User: A histidine on a loop of this hydrolase from Pseudomonadota lies in the middle of the site covered by a 63-residue minibinder.

The target is: MTDPRRLLVIEEARGWLGTPYHHMGRVKGAGTDCLMMLAEIYEAADVVPEIEVPFYSPDWHLHRDAERYLEGMMQYACEIEGPPQPGDIALFKFGRCFAHGAIVIEWPRVIHAWYNAGVLYADATQPQLTGRPVRFFDPFV

The starting binder is: MITKKDLKRFIEFYFYHRDNQEEVKANPGLFLTEEEFLKGLSKALKEKGMTLEEFEKIAKKLQ

Predicted complex (target, then binder):
């Protein structure tokens, strides 16, 4: 790890473990979705400023406009081609767009907010995530 | 204790859930039941030094 804030991101993400899933929720321990969790974690680690996110539809797997919201969030990060480092963002394609974000802990291990489950560790090689197109972003630029 | 930013986030979360019950009921996997919502909110507020009762008094003034 080259940027010390990578450790802060990972420690913050671990503090979110067990937060229930709630569309557009941004409250550690009370409720979050995958997009809002990322916004709060990187802000807490002083990687991004406070980001105000406009309303987006709760039907995440039919989000034709979901890339616009995530692309707006990703204006603070650069896409990378190589293996991701701890603290990087993994963005998975669900349906027609890249609509599901996760924080890389040690690839393929991530932390993400999963619908009907909340914030938990996941492994990108397991059935929920495996075989999906994925793009990686470095927010520490 | 509770920061201005934290309070803003709690208020936004509280009103979103309360004001969008049709969507909440239509999407049980994307939202919490009323009981789960209040329990989680109460726990998160307590960690910031505020009871749910205190919080609801503040929130009701903003309606």
């Amino acid at each position: 790890m080259t940027d010390p804030r990578r450790l802060l991101v990972i420690e913050e993400a671990r503090g979110w473990l067990g937060t229930p899933y709630h569309h557009m929720g941004r409250v550690k321990g009370a409720g979050t979705d995958c997009l809002m969790m990322l916004a709060e974690i990187y802000e807490a680690a002083d990687v991004v400023p406070e980001i105000e996110v406009p309303f987006y539809s709760p039907d995440w797997h039919l989000h034709r406009d979901a890339e616009r919201y995530l692309e707006g969030m990703m204006q603070y990060a650069c896409e990378i081609e190589g293996p991701p480092q701890p603290g990087d963002i993994a963005l998975f394609k669900f349906g027609r767009c890249f609509a599901h974000g996760a924080i890389v802990i040690e690839w393929p291990r991530v932390i993400h907010a999963w619908y009907n489950a909340g914030v938990l560790y996941a492994d990108a090689t397991q059935p929920q995530l495996t075989g999906r197109p994925v793009r990686f972003f470095d927010p520490f630029v | 204790m509770i920061t201005k930013k934290d309070l803003k986030r709690f208020i936004e979360f509280y009103f979103y859930h309360r004001d969008n019950q049709e969507e909440v009921k239509a999407n049980p996997g994307l939202f919490l039941t009323e009981e789960e919502f209040l329990k989680g909110l109460s726990k998160a507020l307590k960690e910031k030094g505020m009871t749910l009762e205190e919080f609801e008094k503040i929130a009701k003034k903003l309606q």

How do they meet?

Model: That histidine is the target's H22, and the binder's first helix and a loop close around it. Nearby, basic binder residues face the target's E40, E43 and E50. All structures and outcomes here are computed, and none comes from an assay. Each step is compared with the parent sequence, meaning the best binder so far.

User: The binder's Y16 rests against the target's H22 and F55. What does Y16F do?

Model: It ranks about level and is not kept. The ring retains both partners and adds the target's H23 and M24, so the hydroxyl seems dispensable.

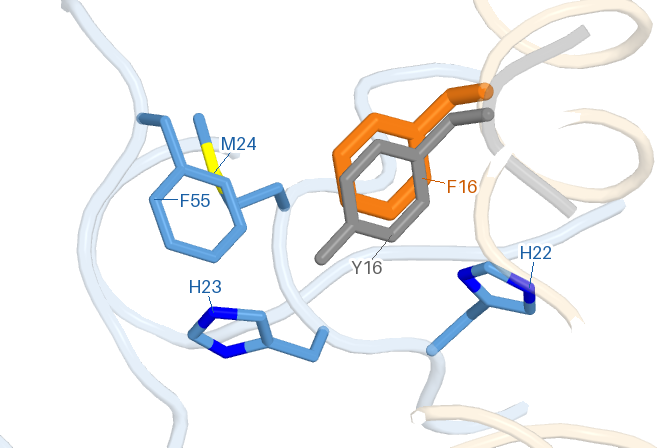
Y16F beside target H22, H23, M24 and F55, with the old side chain gray, the new one orange and the target's residues blue. Here and below, any dashes link polar atoms that lie close in one sampled model; the text counts only contacts that most of the models share.

User: E23, on the binder's second helix, touches the target's P58. How does E23D fare?

Model: It is predicted to be tolerated, with no gain, so the parent stays. The shorter acid still reaches P58.

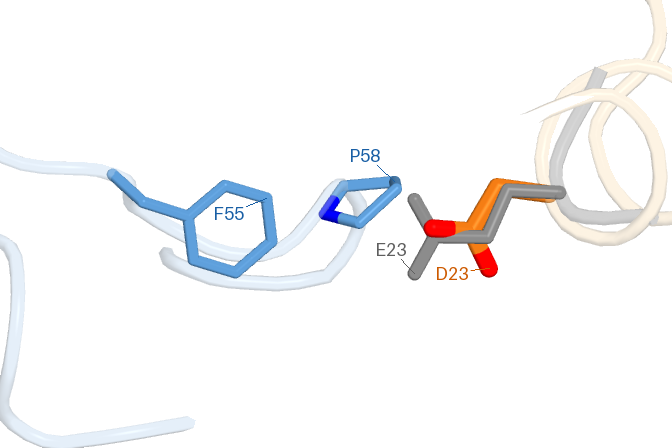
E23D with target F55 and P58.

User: And F31P? That binder loop residue lies against the target's H22, H23 and P58.

Model: It ranks far worse and is dropped. Proline only grazes the target's Y21 and N116, and the binder's neighboring L30 loses its backbone hydrogen bond to H23 and its contacts with Y21 and P58. Removing the ring and constraining the backbone probably unseats the loop.

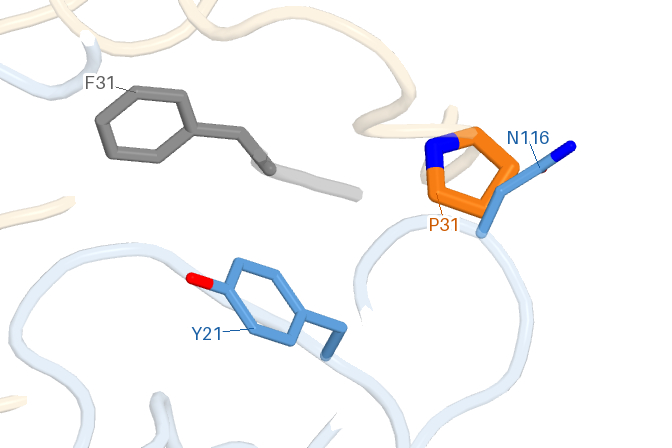
F31P with target Y21 and N116, the old binder laid onto the new pose.

User: The binder's R9, on the first helix, forms salt bridges with the target's E40 and E50, yet also leans on its positively charged R26. What about R9W?

Model: It scores below the parent, so R9 stays. Tryptophan touches all three and hydrogen-bonds to E40, but cannot form salt bridges. Those likely outweigh any repulsion from R26.

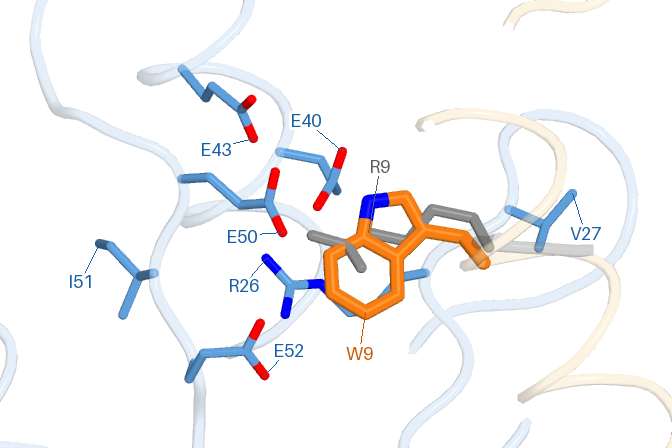
R9W among target R26, E40, E43 and E50.

User: L32, in the binder's loop, contacts the target's P20 and H22. What happens with L32Y?

Model: It is predicted to be severely damaging and is discarded. The binder has no reliable placement, so new contacts cannot be read. A space that suits leucine may be too tight for tyrosine.

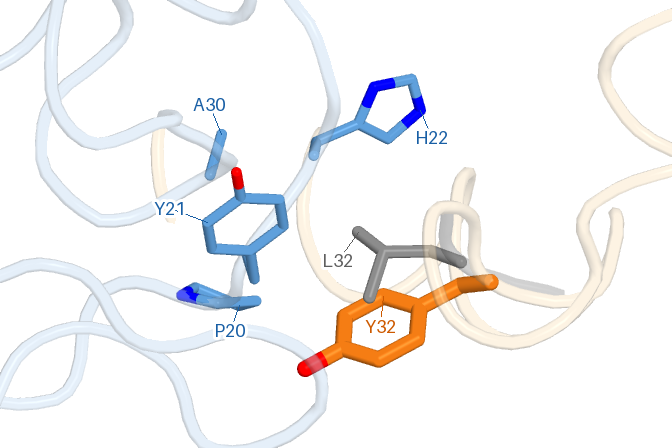
L32Y near target P20, Y21, H22 and A30.

User: Take F10W, Y16T, L30H and L41R together. On the target, F10 touches V27, Y16 touches H22 and F55, and L41 brushes A30. L30 meets Y21, P58 and Y115, with a backbone bond to H23.

Model: The set ranks far worse and is not kept. The modelled complex is too uncertain to interpret. Polar side chains at several packing positions could be responsible, but no single substitution can be blamed.

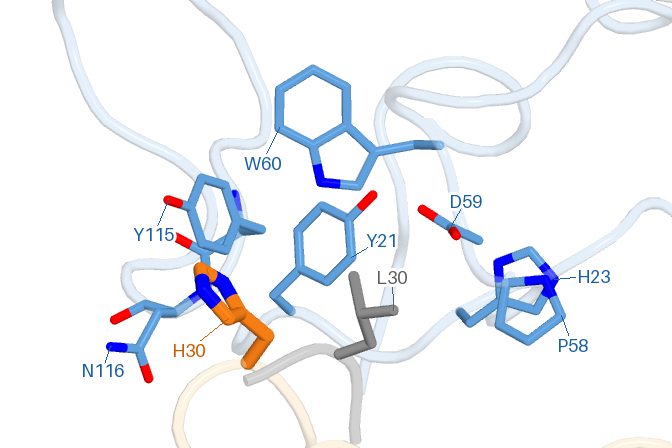
L30H near target Y21, H23, P58 and Y115, the variant laid onto the earlier design's pose.

User: What does E23A do, given the glutamate's contact with the target's P58?

Model: It scores about the same, leaving the parent in place. Alanine makes no lasting contact with the target, which suggests the glutamate contributes little.

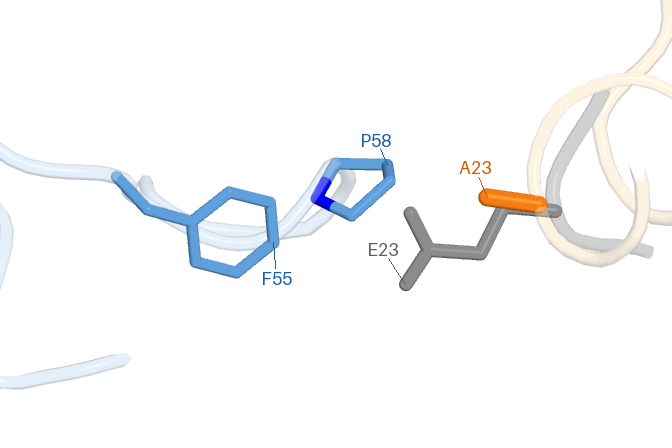
E23A with target F55 and P58.

User: And E23F, replacing that same glutamate beside the target's P58?

Model: That ranks worse and is dropped. The ring reaches the target's F55 as well as P58, but the binder's G29 loses its backbone hydrogen bond to the target's N116, and the binder's L30 leaves Y21. The rigid bulk may shift the loop.

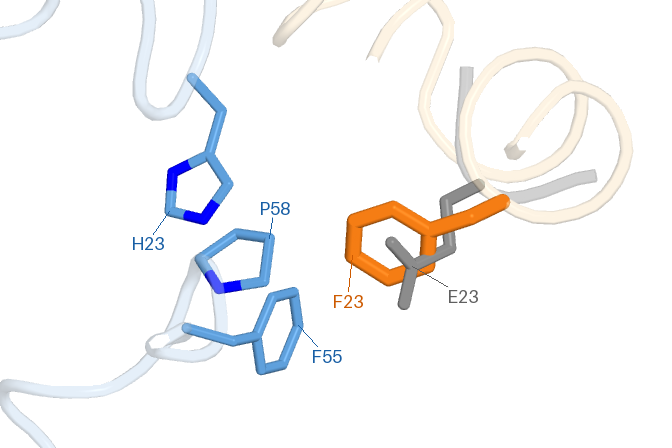
E23F with target H23, F55 and P58.

User: E12, on the binder's first helix, has no regular partner on the target. How does E12I do?

Model: It is predicted to be tolerated but is not adopted. Isoleucine finds no partner either. The binder's R9 gains a salt bridge to the target's E43, without evident benefit.

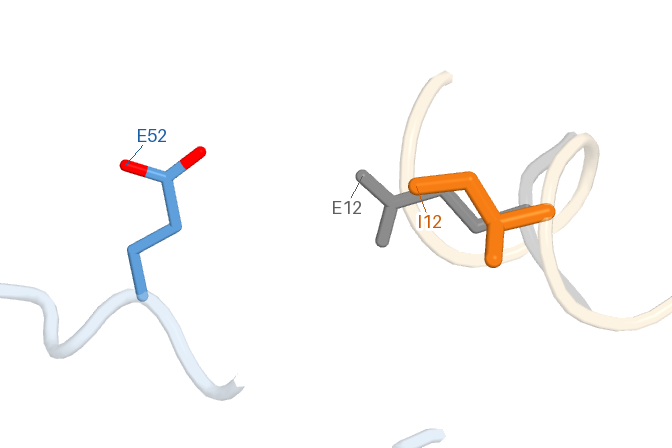
E12I with target E52.

User: What about F13Y, E23L, L41V and A59V together? F13 lies against the target's H22, G25, V27, A30 and G31. E23 touches its P58, L41 grazes its A30, and A59 has no regular contact.

Model: This combination ranks better and becomes the parent sequence. Y13 keeps most of the ring's contacts and hydrogen-bonds to the backbone of the target's A30. L23 spans the target's F55 and P58, V41 still grazes A30, and V59 stays uninvolved. The new bond and the nonpolar packing are both plausible reasons, but this step cannot separate them.

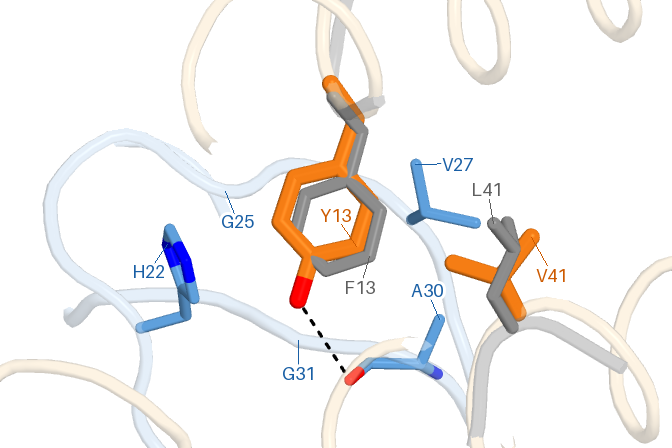
F13Y and L41V with target H22, G25, V27, A30 and G31.

User: In this parent, Y16 touches the target's H22, H23, M24 and F55. What does Y16F do here?

Model: Here it scores above the parent and is carried forward. F16 keeps H22, M24 and F55 but loses H23, so the contacts do not explain the gain. The same substitution is neutral in the starting binder, so its value seems to depend on the surrounding sequence.

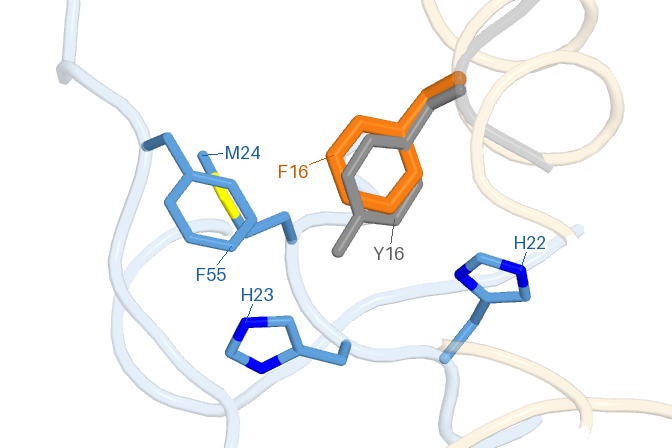
Y16F with target H22, H23, M24 and F55.

User: The binder's G40, in the third helix, just skims the target's G29 and A30. How does G40A fare?

Model: It is predicted to be advantageous and joins the parent sequence. The new methyl group settles against the target's A30, and the binder's A44 now meets the target's G29. Alanine probably fills a small gap, and it also favors a helix more than glycine does.

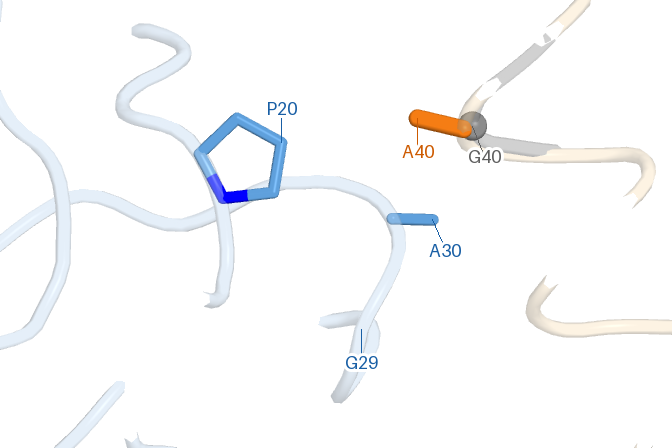
G40A with target P20, G29 and A30.

User: The binder's R9 now forms salt bridges with the target's E40, E43 and E50, still beside R26. What about R9P?

Model: It scores far below the parent and is discarded. Proline merely brushes the target's V27. The arginine's salt bridges vanish, as do those from the binder's K5 to E40 and E43. Proline likely distorts the helix as well as removing the charge.

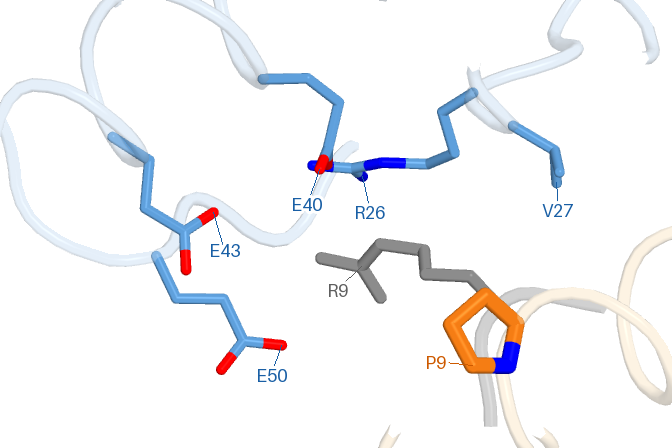
R9P with target R26, V27, E40, E43 and E50.

User: And K5G, where the binder's lysine pairs with the target's E40 and E43?

Model: It ranks about level, and K5 stays. Glycine gives up both salt bridges at no apparent cost, perhaps because R9 already engages those acids.

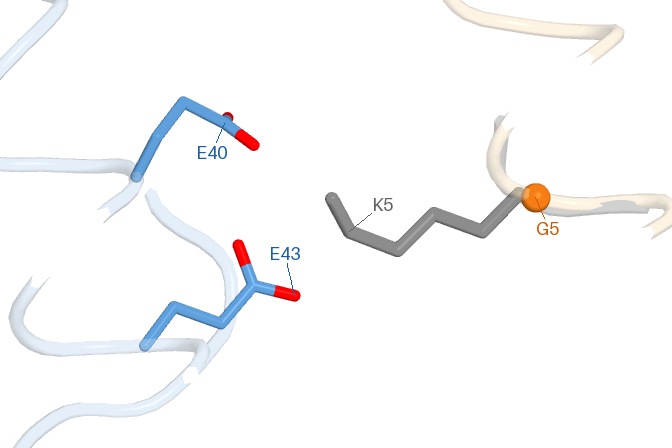
K5G with target E40 and E43.

User: Consider K8M, F10L, L23K and F31Y together. On the target, K8 pairs with E50, F10 touches V27, L23 covers F55 and P58, and F31 meets H22, H23 and P58.

Model: The group is predicted to be strongly damaging and is dropped. M8 loses the salt bridge, though L10 still touches V27. K23 only skims F55, and Y31 keeps the histidines but leaves P58. The binder's N27 also loses P58, and its A44 leaves the target's G29 and A30. Uncovering P58 may matter, but the causes are entangled.

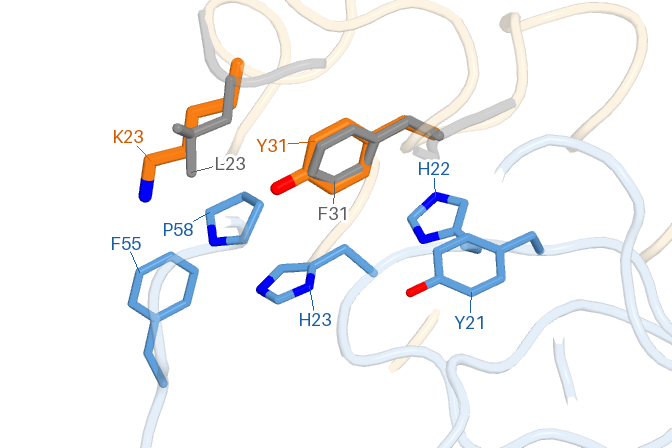
F31Y and L23K with target Y21, H22, H23, F55 and P58.

User: The binder's Y13 covers the target from H22 to A30 and G31, hydrogen-bonding to the A30 backbone. What does Y13N do?

Model: It ranks worse, so tyrosine remains. Asparagine hydrogen-bonds to the target's H22 and touches V27, but no longer reaches G25, A30 or G31. The binder's H17 also loses its bond to H22. A small polar group apparently cannot replace a broad ring here.

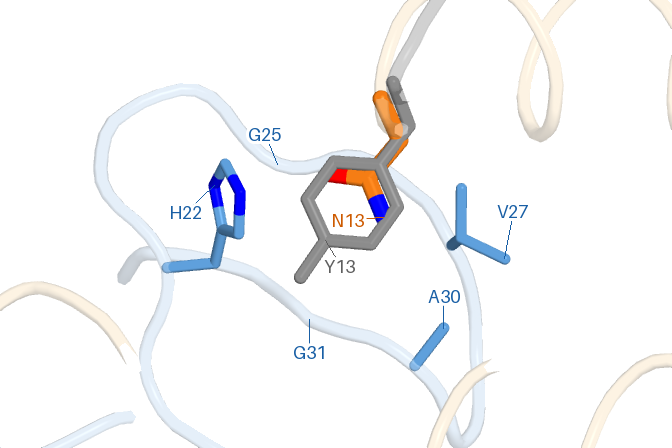
Y13N with target H22, G25, V27, A30 and G31.

User: How about R9Q, L23V, F31Y and L32A together? On the target, R9 bridges E40, E43 and E50, L23 touches F55 and P58, F31 meets H22, H23 and P58, and L32 meets P20 and H22.

Model: They score far below the parent and are not kept. The prediction gives no dependable arrangement of the two proteins. Losing charge and loop packing at once is a plausible cause, though no substitution is isolated.

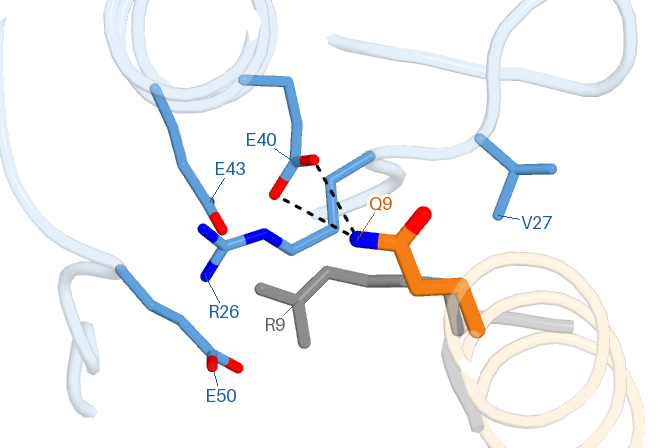
R9Q with target R26, V27, E40, E43 and E50.

User: The binder's A40 sits against the target's A30. What happens with A40M?

Model: It is predicted to be tolerated, with no advantage, so alanine stays. Methionine keeps A30 and extends to the target's P20. There is room for more, but a methyl group seems to suffice.

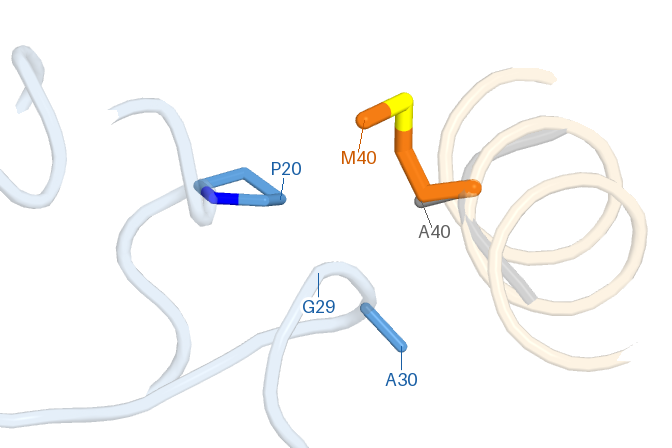
A40M with target P20, G29 and A30.

User: And L23M, where the binder's leucine covers the target's F55 and P58?

Model: It scores about even, and the parent is unchanged. Methionine touches the same pair, probably serving as a similar nonpolar cover.

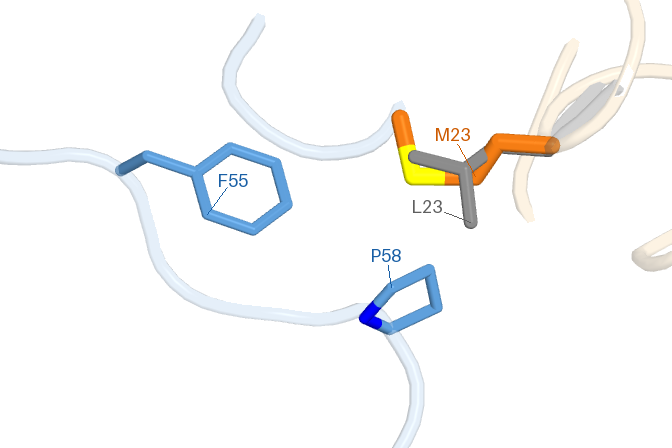
L23M with target F55 and P58.

User: Which design comes out best overall?

Model: The one carrying F13Y, Y16F, E23L, G40A, L41V and A59V. It ranks far better than the start, and its interface is predicted with confidence.

Its sequence is: MITKKDLKRFIEYYFFHRDNQELVKANPGLFLTEEEFLKAVSKALKEKGMTLEEFEKIVKKLQ

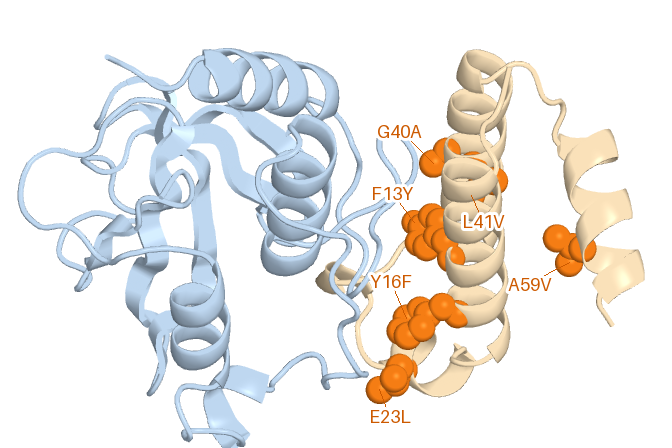
The whole final complex, with the target pale blue, the binder pale orange and the side chains that differ from the start as orange spheres.

User: What does this target want from a binder?

Model: The predictions favor aromatic and nonpolar packing around the target's H22. On the binder's first helix, that means a broad ring at 13, where tyrosine can also bond to the target's A30 backbone, and phenylalanine at 16. In the binder's loop, they favor retaining L30, F31 and L32, along with the backbone bonds from G29 and L30 to the target's N116 and H23. The evidence is most direct for F31 and L32, since L30 changes only in combination.

At the target's acidic patch, they favor arginine at binder position 9, while K5 looks dispensable. Binder position 40 does better with alanine than glycine against the target's A30, and methionine adds nothing further. Position 23 is fairly permissive, with leucine and methionine equally suited to the target's F55 and P58.

They disfavor proline at 9 or 31, tryptophan at 9, asparagine at 13, phenylalanine at 23 and tyrosine at 32. Extra contacts are not enough on their own, especially when the loop loses its backbone bonds.